Q: The target is soluble scavenger receptor cysteine-rich domain-containing protein SSC5D-like, from Percidae.

Target sequence: MLHLDMDHLLLLLLLLWSSGLQAEGELNSTESVRLVGGASRCAGTLEVKHEGEWRPVDGFYSGWTLKTAAAACRELDCGSAVSVEREKSSDRSVWGISSGCVESGSALRECAESDSSSSFLHLTCSGKPNKDMNE

Starting minibinder: NEAIDELNESIDEAKKAEDVEDEDELAVGIMRIVQEFDAKLKAAKGLPKKIKKKLFKKFNKVVNKLLKRLEPKKRDKIERRMRRIYRRIVHQ

This is the structural model for those sequences.
Amino acid sequence: MLHLDMDHLLLLLLLLWSSGLQAEGELNSTESVRLVGGASRCAGTLEVKHEGEWRPVDGFYSGWTLKTAAAACRELDCGSAVSVEREKSSDRSVWGISSGCVESGSALRECAESDSSSSFLHLTCSGKPNKDMNE
Amino acid sequence: NEAIDELNESIDEAKKAEDVEDEDELAVGIMRIVQEFDAKLKAAKGLPKKIKKKLFKKFNKVVNKLLKRLEPKKRDKIERRMRRIYRRIVHQ
Repeated sequence: MLHLDMDHLLLLLLLLWSSGLQAEGELNSTESVRLVGGASRCAGTLEVKHEGEWRPVDGFYSGWTLKTAAAACRELDCGSAVSVEREKSSDRSVWGISSGCVESGSALRECAESDSSSSFLHLTCSGKPNKDMNE
Repeated sequence: NEAIDELNESIDEAKKAEDVEDEDELAVGIMRIVQEFDAKLKAAKGLPKKIKKKLFKKFNKVVNKLLKRLEPKKRDKIERRMRRIYRRIVHQ
């Protein structure tokens, strides 16, 4: 199946595979969820990018529990959930994200629907899960 | 007064749904109760927005307690309906 006899097509496939897949797909995947305004990357106001817009996640009717927060912390690569709380703000556009959608295994952006609220989710995660690349 | 009594009846009905053991029966029952609450809100002409919000918050607490007993996919459907009801109260 794989052939090592000086095949230019094999080298081209390897180059395309390594340059294309590594750079673009993975970075875009991890850029759709973030925590802002906290003491670390793994604590703060939960924001989600959907349809090209970053918005905070609604805290008023979320129905979120620690189980829901744990799924969000995993998507953030921030370990387990420590807390999820409501924080008050001025009224803004938000993403409404149901706990049932998140706990079904969907990415947060797949669960987003447009809403407005003056209450946002503040998420505190424990930190990175493990096996990160050494810096 | 009468509108408030009718909305409180739906809240009490939701509390009684705690006794339902079958998950599928519970999910169907919760959705029906939510739809009834929604209809009563629409019929509550003259009821101040502040009062509608207060009653909705009480109802939402009871509903969320029940929803924790449901599989996530069944829960999602009802949660989205509750969010739309509140949006209508706020934006009326």

A: All structures and outcomes here are computed predictions, not measurements.

Q: What does the binder mutation E79Q do?

A: E79, on helix 4, lies against the target's S98 and S99, hydrogen bonding to S99 and the backbone of S99 and G100. Predicted binding is sharply reduced, with no reliable placement of the binder. Glutamine swaps a charged oxygen for a hydrogen bond donor, which these surroundings may not accommodate.

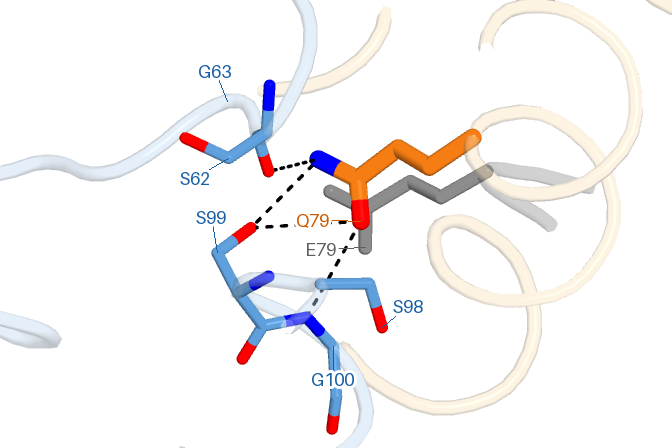
E79Q near the target's S98, S99 and G100, with the old side chain gray, the new one orange and target residues blue. In every panel, a dashed line is a polar contact in that particular model; the text follows the consensus of the predictions, so the two can differ.

Q: And E79D?

A: This shortens the same side chain while keeping its charge. It is predicted to be very damaging, and the pose becomes uncertain. Aspartate probably cannot reach the S99 and G100 backbone, so charge alone seems insufficient.

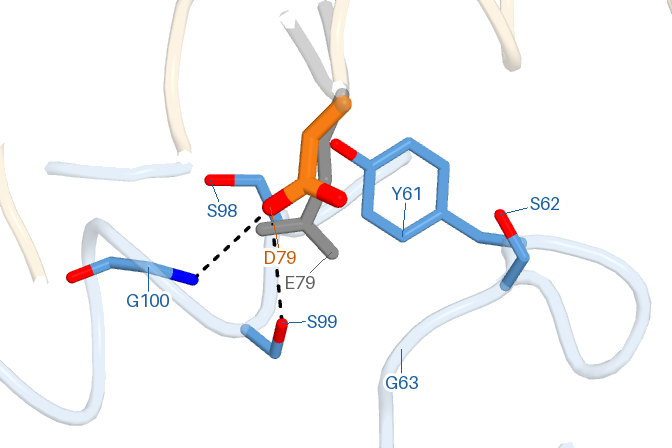
E79D with the target's S62, G63 and S98 to G100.

Q: What about R83F?

A: The binder's R83 forms salt bridges with the target's D58 and D115 and rests against Y61, G96 and E113. The modelled interaction gets stronger, and this variant becomes the incumbent. F83 nestles against the target's Y61, G96, I97 and S98, while binder E79 gains a hydrogen bond to S98 and binder R87 one to the S114 backbone. Covering this patch with a flat, nonpolar ring apparently outweighs the exposed salt bridges.

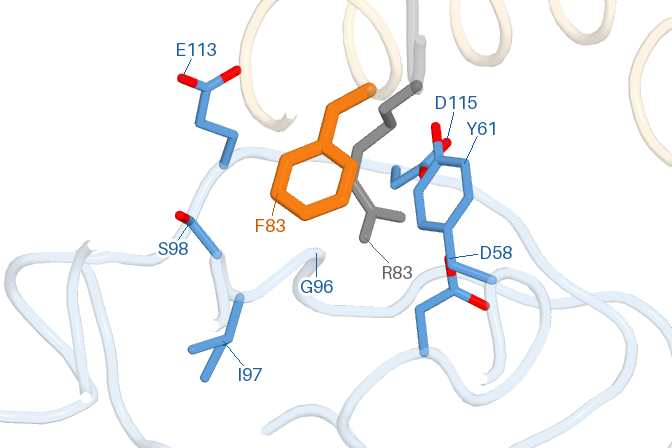
R83F among the target's D58, Y61, G96, I97, S98 and D115.

Q: How does R80M+F83A fare?

A: Binder R80 pairs with the target's E113, and F83 covers the Y61 patch. The pair is expected to hurt badly, leaving no dependable pose. Methionine has no charge and alanine would leave a gap, so either could be responsible.

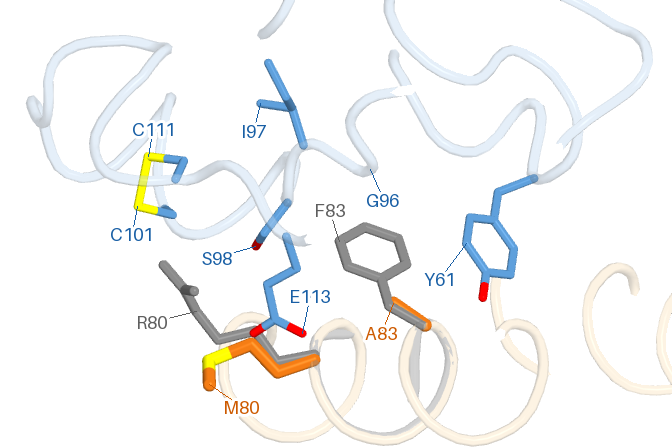
R80M+F83A overlaid on the earlier pose, near the target's Y61, I97 and E113.

Q: What happens with D76Y+E79Q+Y86K?

A: Binder D76 hydrogen bonds to the target's S98 and touches G100 and C101, E79 holds S98 to G100, and Y86 leans on F60 and Y61. Predicted binding is greatly reduced, and the model cannot settle on a complex. E79Q was already costly alone, so this says little about the other mutations.

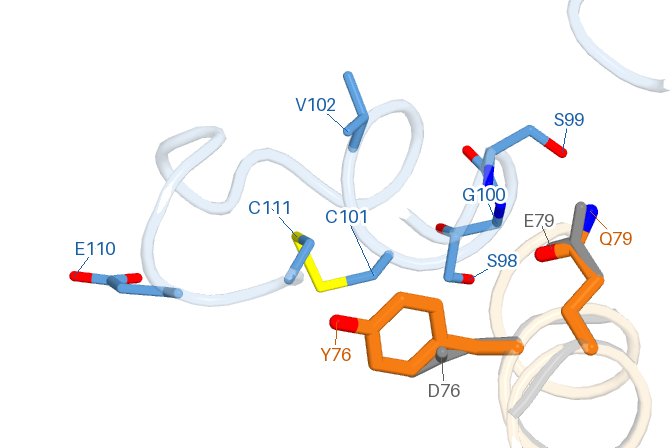
D76Y and E79Q overlaid on the earlier pose, beside the target's S98 to C101.

Q: And K57H+D76Y+Y86K?

A: K57, on binder helix 3, touches the target's F60, while D76 and Y86 sit as just described. The combination is predicted to be highly damaging, with no trustworthy pose. A bulky tyrosine might fit poorly where aspartate bonded to S98, but no mutation is isolated.

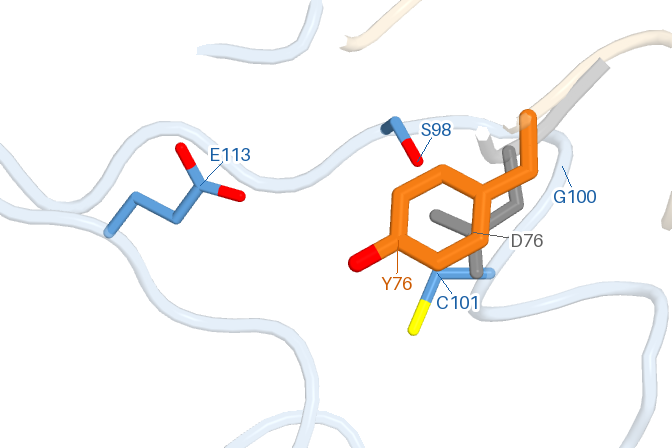
D76Y beside the target's S98, G100 and C101.

Q: What does K57H+N64Q+Y86K do?

A: Besides K57 and Y86 at the target's aromatic pair, this changes binder N64, which only grazes Y61, S62 and G63. Predicted binding is improved, making this the incumbent. H57 touches both F60 and Y61, and Q64 meets G63. K86 stays against Y61 while adding a salt bridge to D115 and a hydrogen bond to the S116 backbone. Lysine plausibly supplies the partner D115 lost with R83, though the credit is shared. The contrast with the previous variant suggests that D76Y, the absence of Q64, or both caused that loss.

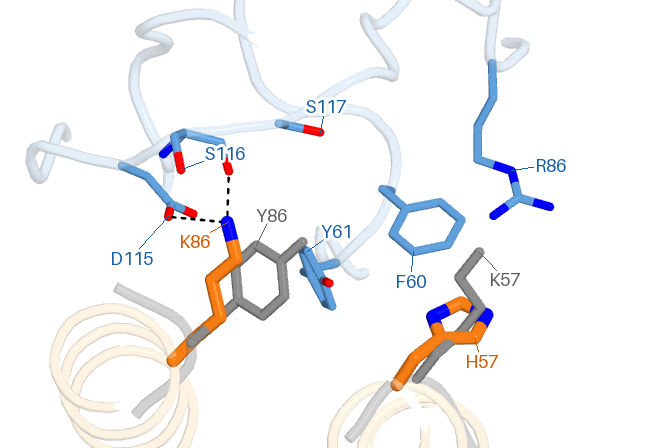
K57H and Y86K with the target's F60, Y61, D115 and S116.

Q: What does E79Q do in this background?

A: E79 still hydrogen bonds to the target's S98 and S99 and the backbone of S99 and G100. The modelled interaction gets much weaker, with no convincing placement. Evidently the mutations adopted so far do not make glutamine acceptable here.

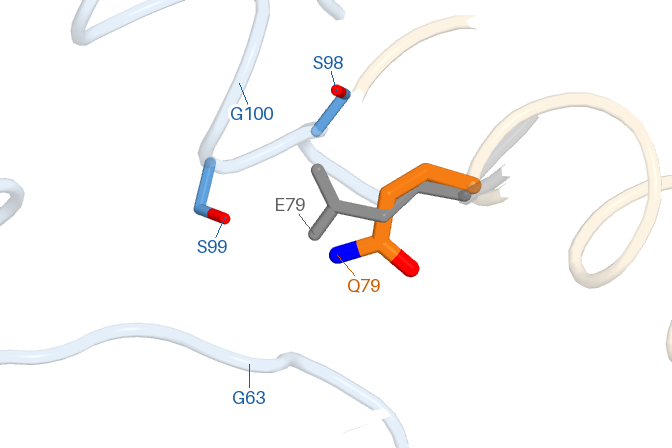
E79Q overlaid on the earlier pose, near the target's G63 and S98 to G100.

Q: How about K68Q+E71D+D76Y?

A: Binder K68 rests on the target's T65, E71 sits in a loop without lasting target contact, and D76 bonds to S98. The set is expected to hurt, so the incumbent stays. Q68 bonds to the G63 backbone, D71 remains uninvolved, and Y76 touches G100 and C101 without bonding to S98. Binder N60 and E79 lose bonds to the target backbone, and R80 no longer lies against E113. Tyrosine may unsettle its neighbours, although it is never tested alone.

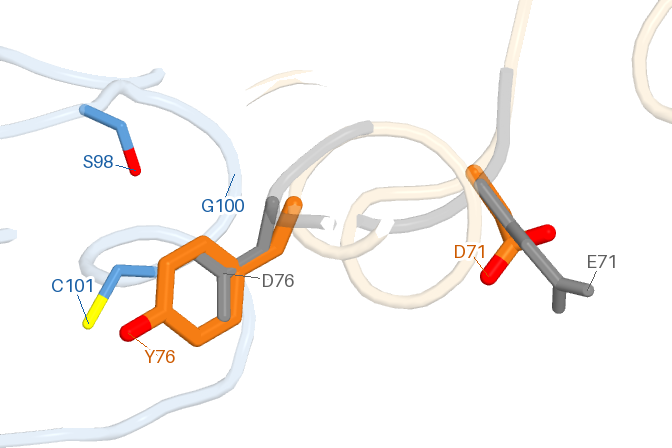
D76Y and E71D, with the target's S98, G100 and C101.

Q: What about K68Q+E79Q?

A: Again K68 touches the target's T65, and E79 holds S98 to G100. The pair is predicted to be advantageous and becomes the incumbent. Q68 bonds to the G63 backbone. Q79 keeps the glutamate's hydrogen bonds and adds one to the S62 backbone, linking two target loops. Binder N60 shifts its backbone bond from Y61 to F60.

Since E79Q alone was very costly in the same design, K68Q makes the difference, though its effect by itself is unknown. Perhaps Q68 positions the loop carrying S62 and G63 so that Q79 can donate a bond to it, something a charged glutamate cannot do.

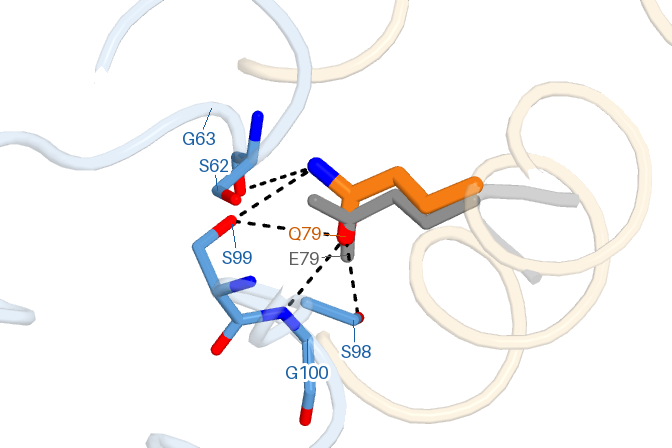
E79Q with the target's S62, G63 and S98 to G100.

Q: What does R75L do?

A: Binder R75 hydrogen bonds to the target's S99, lies against G100 and forms a salt bridge with E103. Predicted binding is severely reduced, and no clear pose emerges. Leucine can make neither polar interaction, which probably removes an anchor at this end of helix 4.

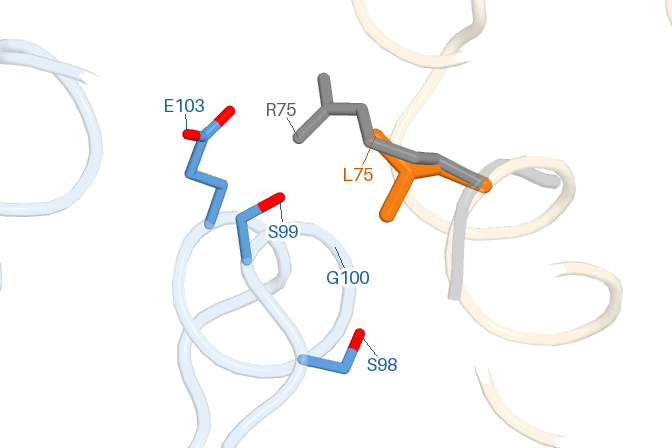
R75L overlaid on the earlier pose, near the target's S99, G100 and E103.

Q: And H57F?

A: Binder H57 now touches the target's F60 and hydrogen bonds to Y61. The mutation is predicted to be tolerated, with essentially no change, and is not carried forward. F57 lies against both rings, and binder K86 gains a hydrogen bond to S116. These contacts may offset the lost histidine bond.

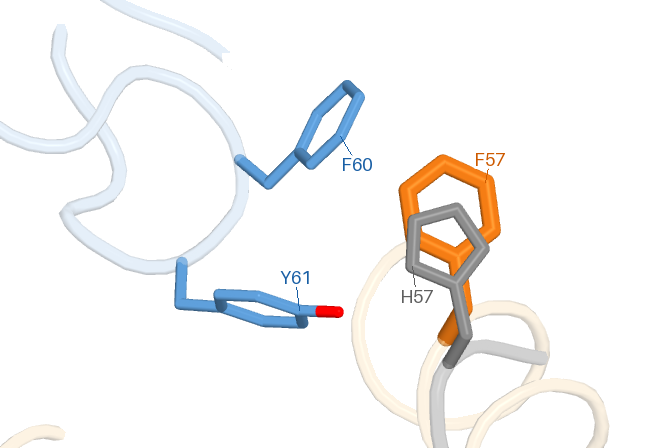
H57F beside the target's F60 and Y61.

Q: How does P72T+R87I+V90I fare?

A: Binder P72 sits against the target's G100, E103 and S104. R87 pairs with E113 and bonds to the S114 backbone, while V90 just brushes S116. The modelled interaction gets far weaker, and the placement is unreliable. Losing proline's fit or arginine's polar contacts could explain it, but the effects cannot be separated.

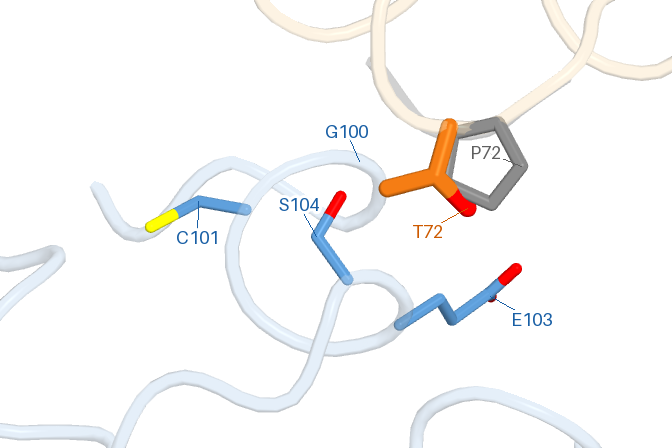
P72T overlaid on the earlier pose, near the target's G100, E103 and S104.

Q: What happens with H57V+R75Q+K86Y?

A: Binder H57 contacts the target's F60 and Y61, R75 holds S99 and E103, and K86 reaches Y61, D115 and S116. This is expected to hurt substantially, with no credible pose. Removing the positive partners of both E103 and D115 is a plausible cause, and losing the ring at 57 may contribute.

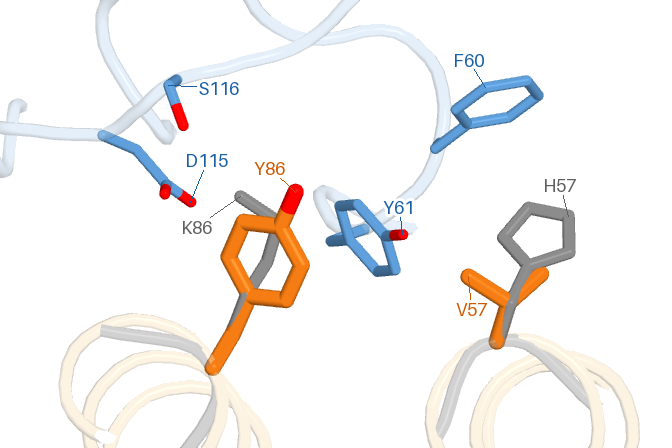
H57V and K86Y overlaid on the earlier pose, with the target's F60, Y61, D115 and S116.

Q: And N60S+K86V?

A: Binder N60 bonds to the target's F60 backbone and touches Y61, and K86 links Y61, D115 and S116. Predicted binding is strongly reduced. S60 and V86 still touch Y61, but the polar contacts at both positions vanish, as does H57's bond to Y61. A new salt bridge from binder K53 to target D91 and renewed packing of R80 on E113 do not compensate. The shorter side chains probably lack the necessary reach and, for valine, the charge.

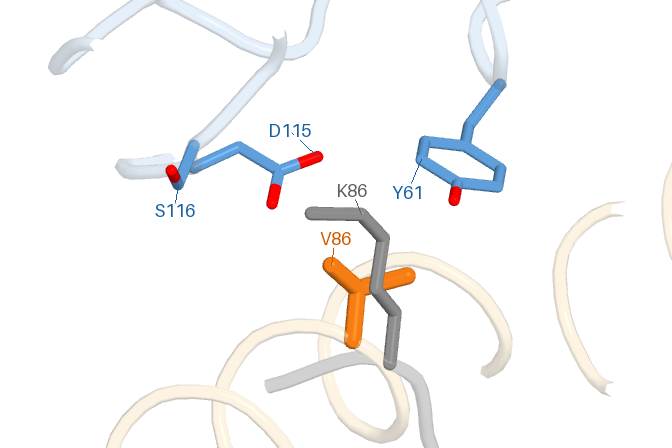
K86V beside the target's Y61, D115 and S116.

Q: What about K73R+R80H?

A: Binder K73 hardly reaches the target's S104, while R80 forms a salt bridge with E113. The pair is predicted to be very damaging, leaving the pose in doubt. Histidine is shorter and mostly neutral, so losing the bridge seems the likelier cause, though K73R is not excluded.

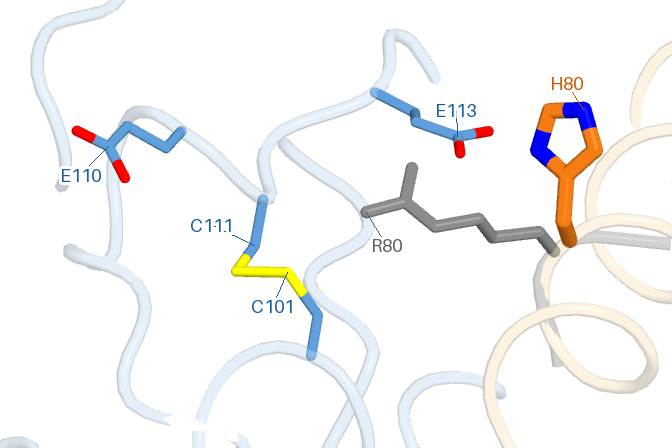
R80H overlaid on the earlier pose, near the target's E110, C111 and E113.

Q: What does Q68H+R80Q+F83L do?

A: Binder Q68 bonds to the target's G63 backbone, R80 pairs with E113, and F83 covers Y61, S62 and G96 to S98. The modelled interaction gets much weaker, with no well-defined complex. The mutations could respectively disturb the loop contact, remove a salt bridge and cover the patch less fully, and their shares are unknown.

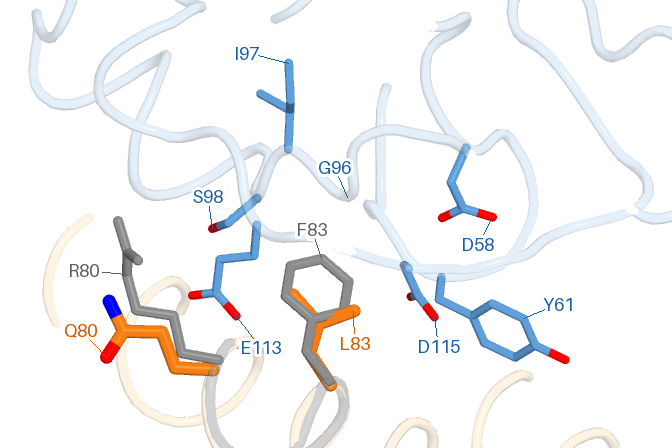
R80Q and F83L overlaid on the earlier pose, with the target's Y61, I97, S98 and E113.

Q: Which design is best overall?

A: It is the incumbent carrying K57H+N64Q+K68Q+E79Q+R83F+Y86K. Its predicted binding is greatly improved over the start, and its interface is modelled with confidence.

Final sequence: NEAIDELNESIDEAKKAEDVEDEDELAVGIMRIVQEFDAKLKAAKGLPKKIKKKLFHKFNKVVQKLLQRLEPKKRDKIQRRMFRIKRRIVHQ

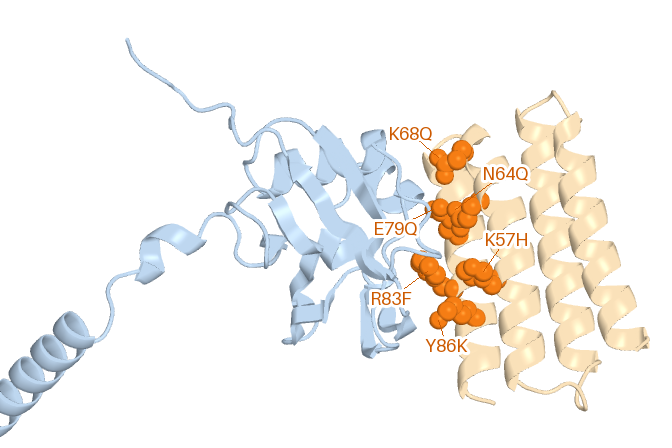
The final complex, with the target pale blue, the binder pale orange and side chains that differ from the start as orange spheres.

Q: What does this target want from a binder?

A: The predictions favor phenylalanine at binder position 83, covering the target's Y61 and G96 to S98, with polar contacts around it. On helix 4, they favor long, positive side chains facing target acids: R75 for E103, R80 and R87 for E113, and K86 for D115. Only R75's contribution is isolated. P72 and D76 fit beside the target's G100.

On helix 3, the favored designs have F56 against the target's Y61, histidine or phenylalanine at 57, and the amides N60, Q64 and Q68 bonding to the backbone from F60 to G63. Position 79 appears to need a side chain long enough to reach S99 and G100, either glutamate or, when accompanied by Q68, glutamine.

The predictions argue against aspartate at 79, glutamine there without Q68, and leucine at 75. Less certainly, because these mutations came in combinations, they disfavor tyrosine at 76, smaller side chains at 83, and removing the positive charge at 80, 86 or 87.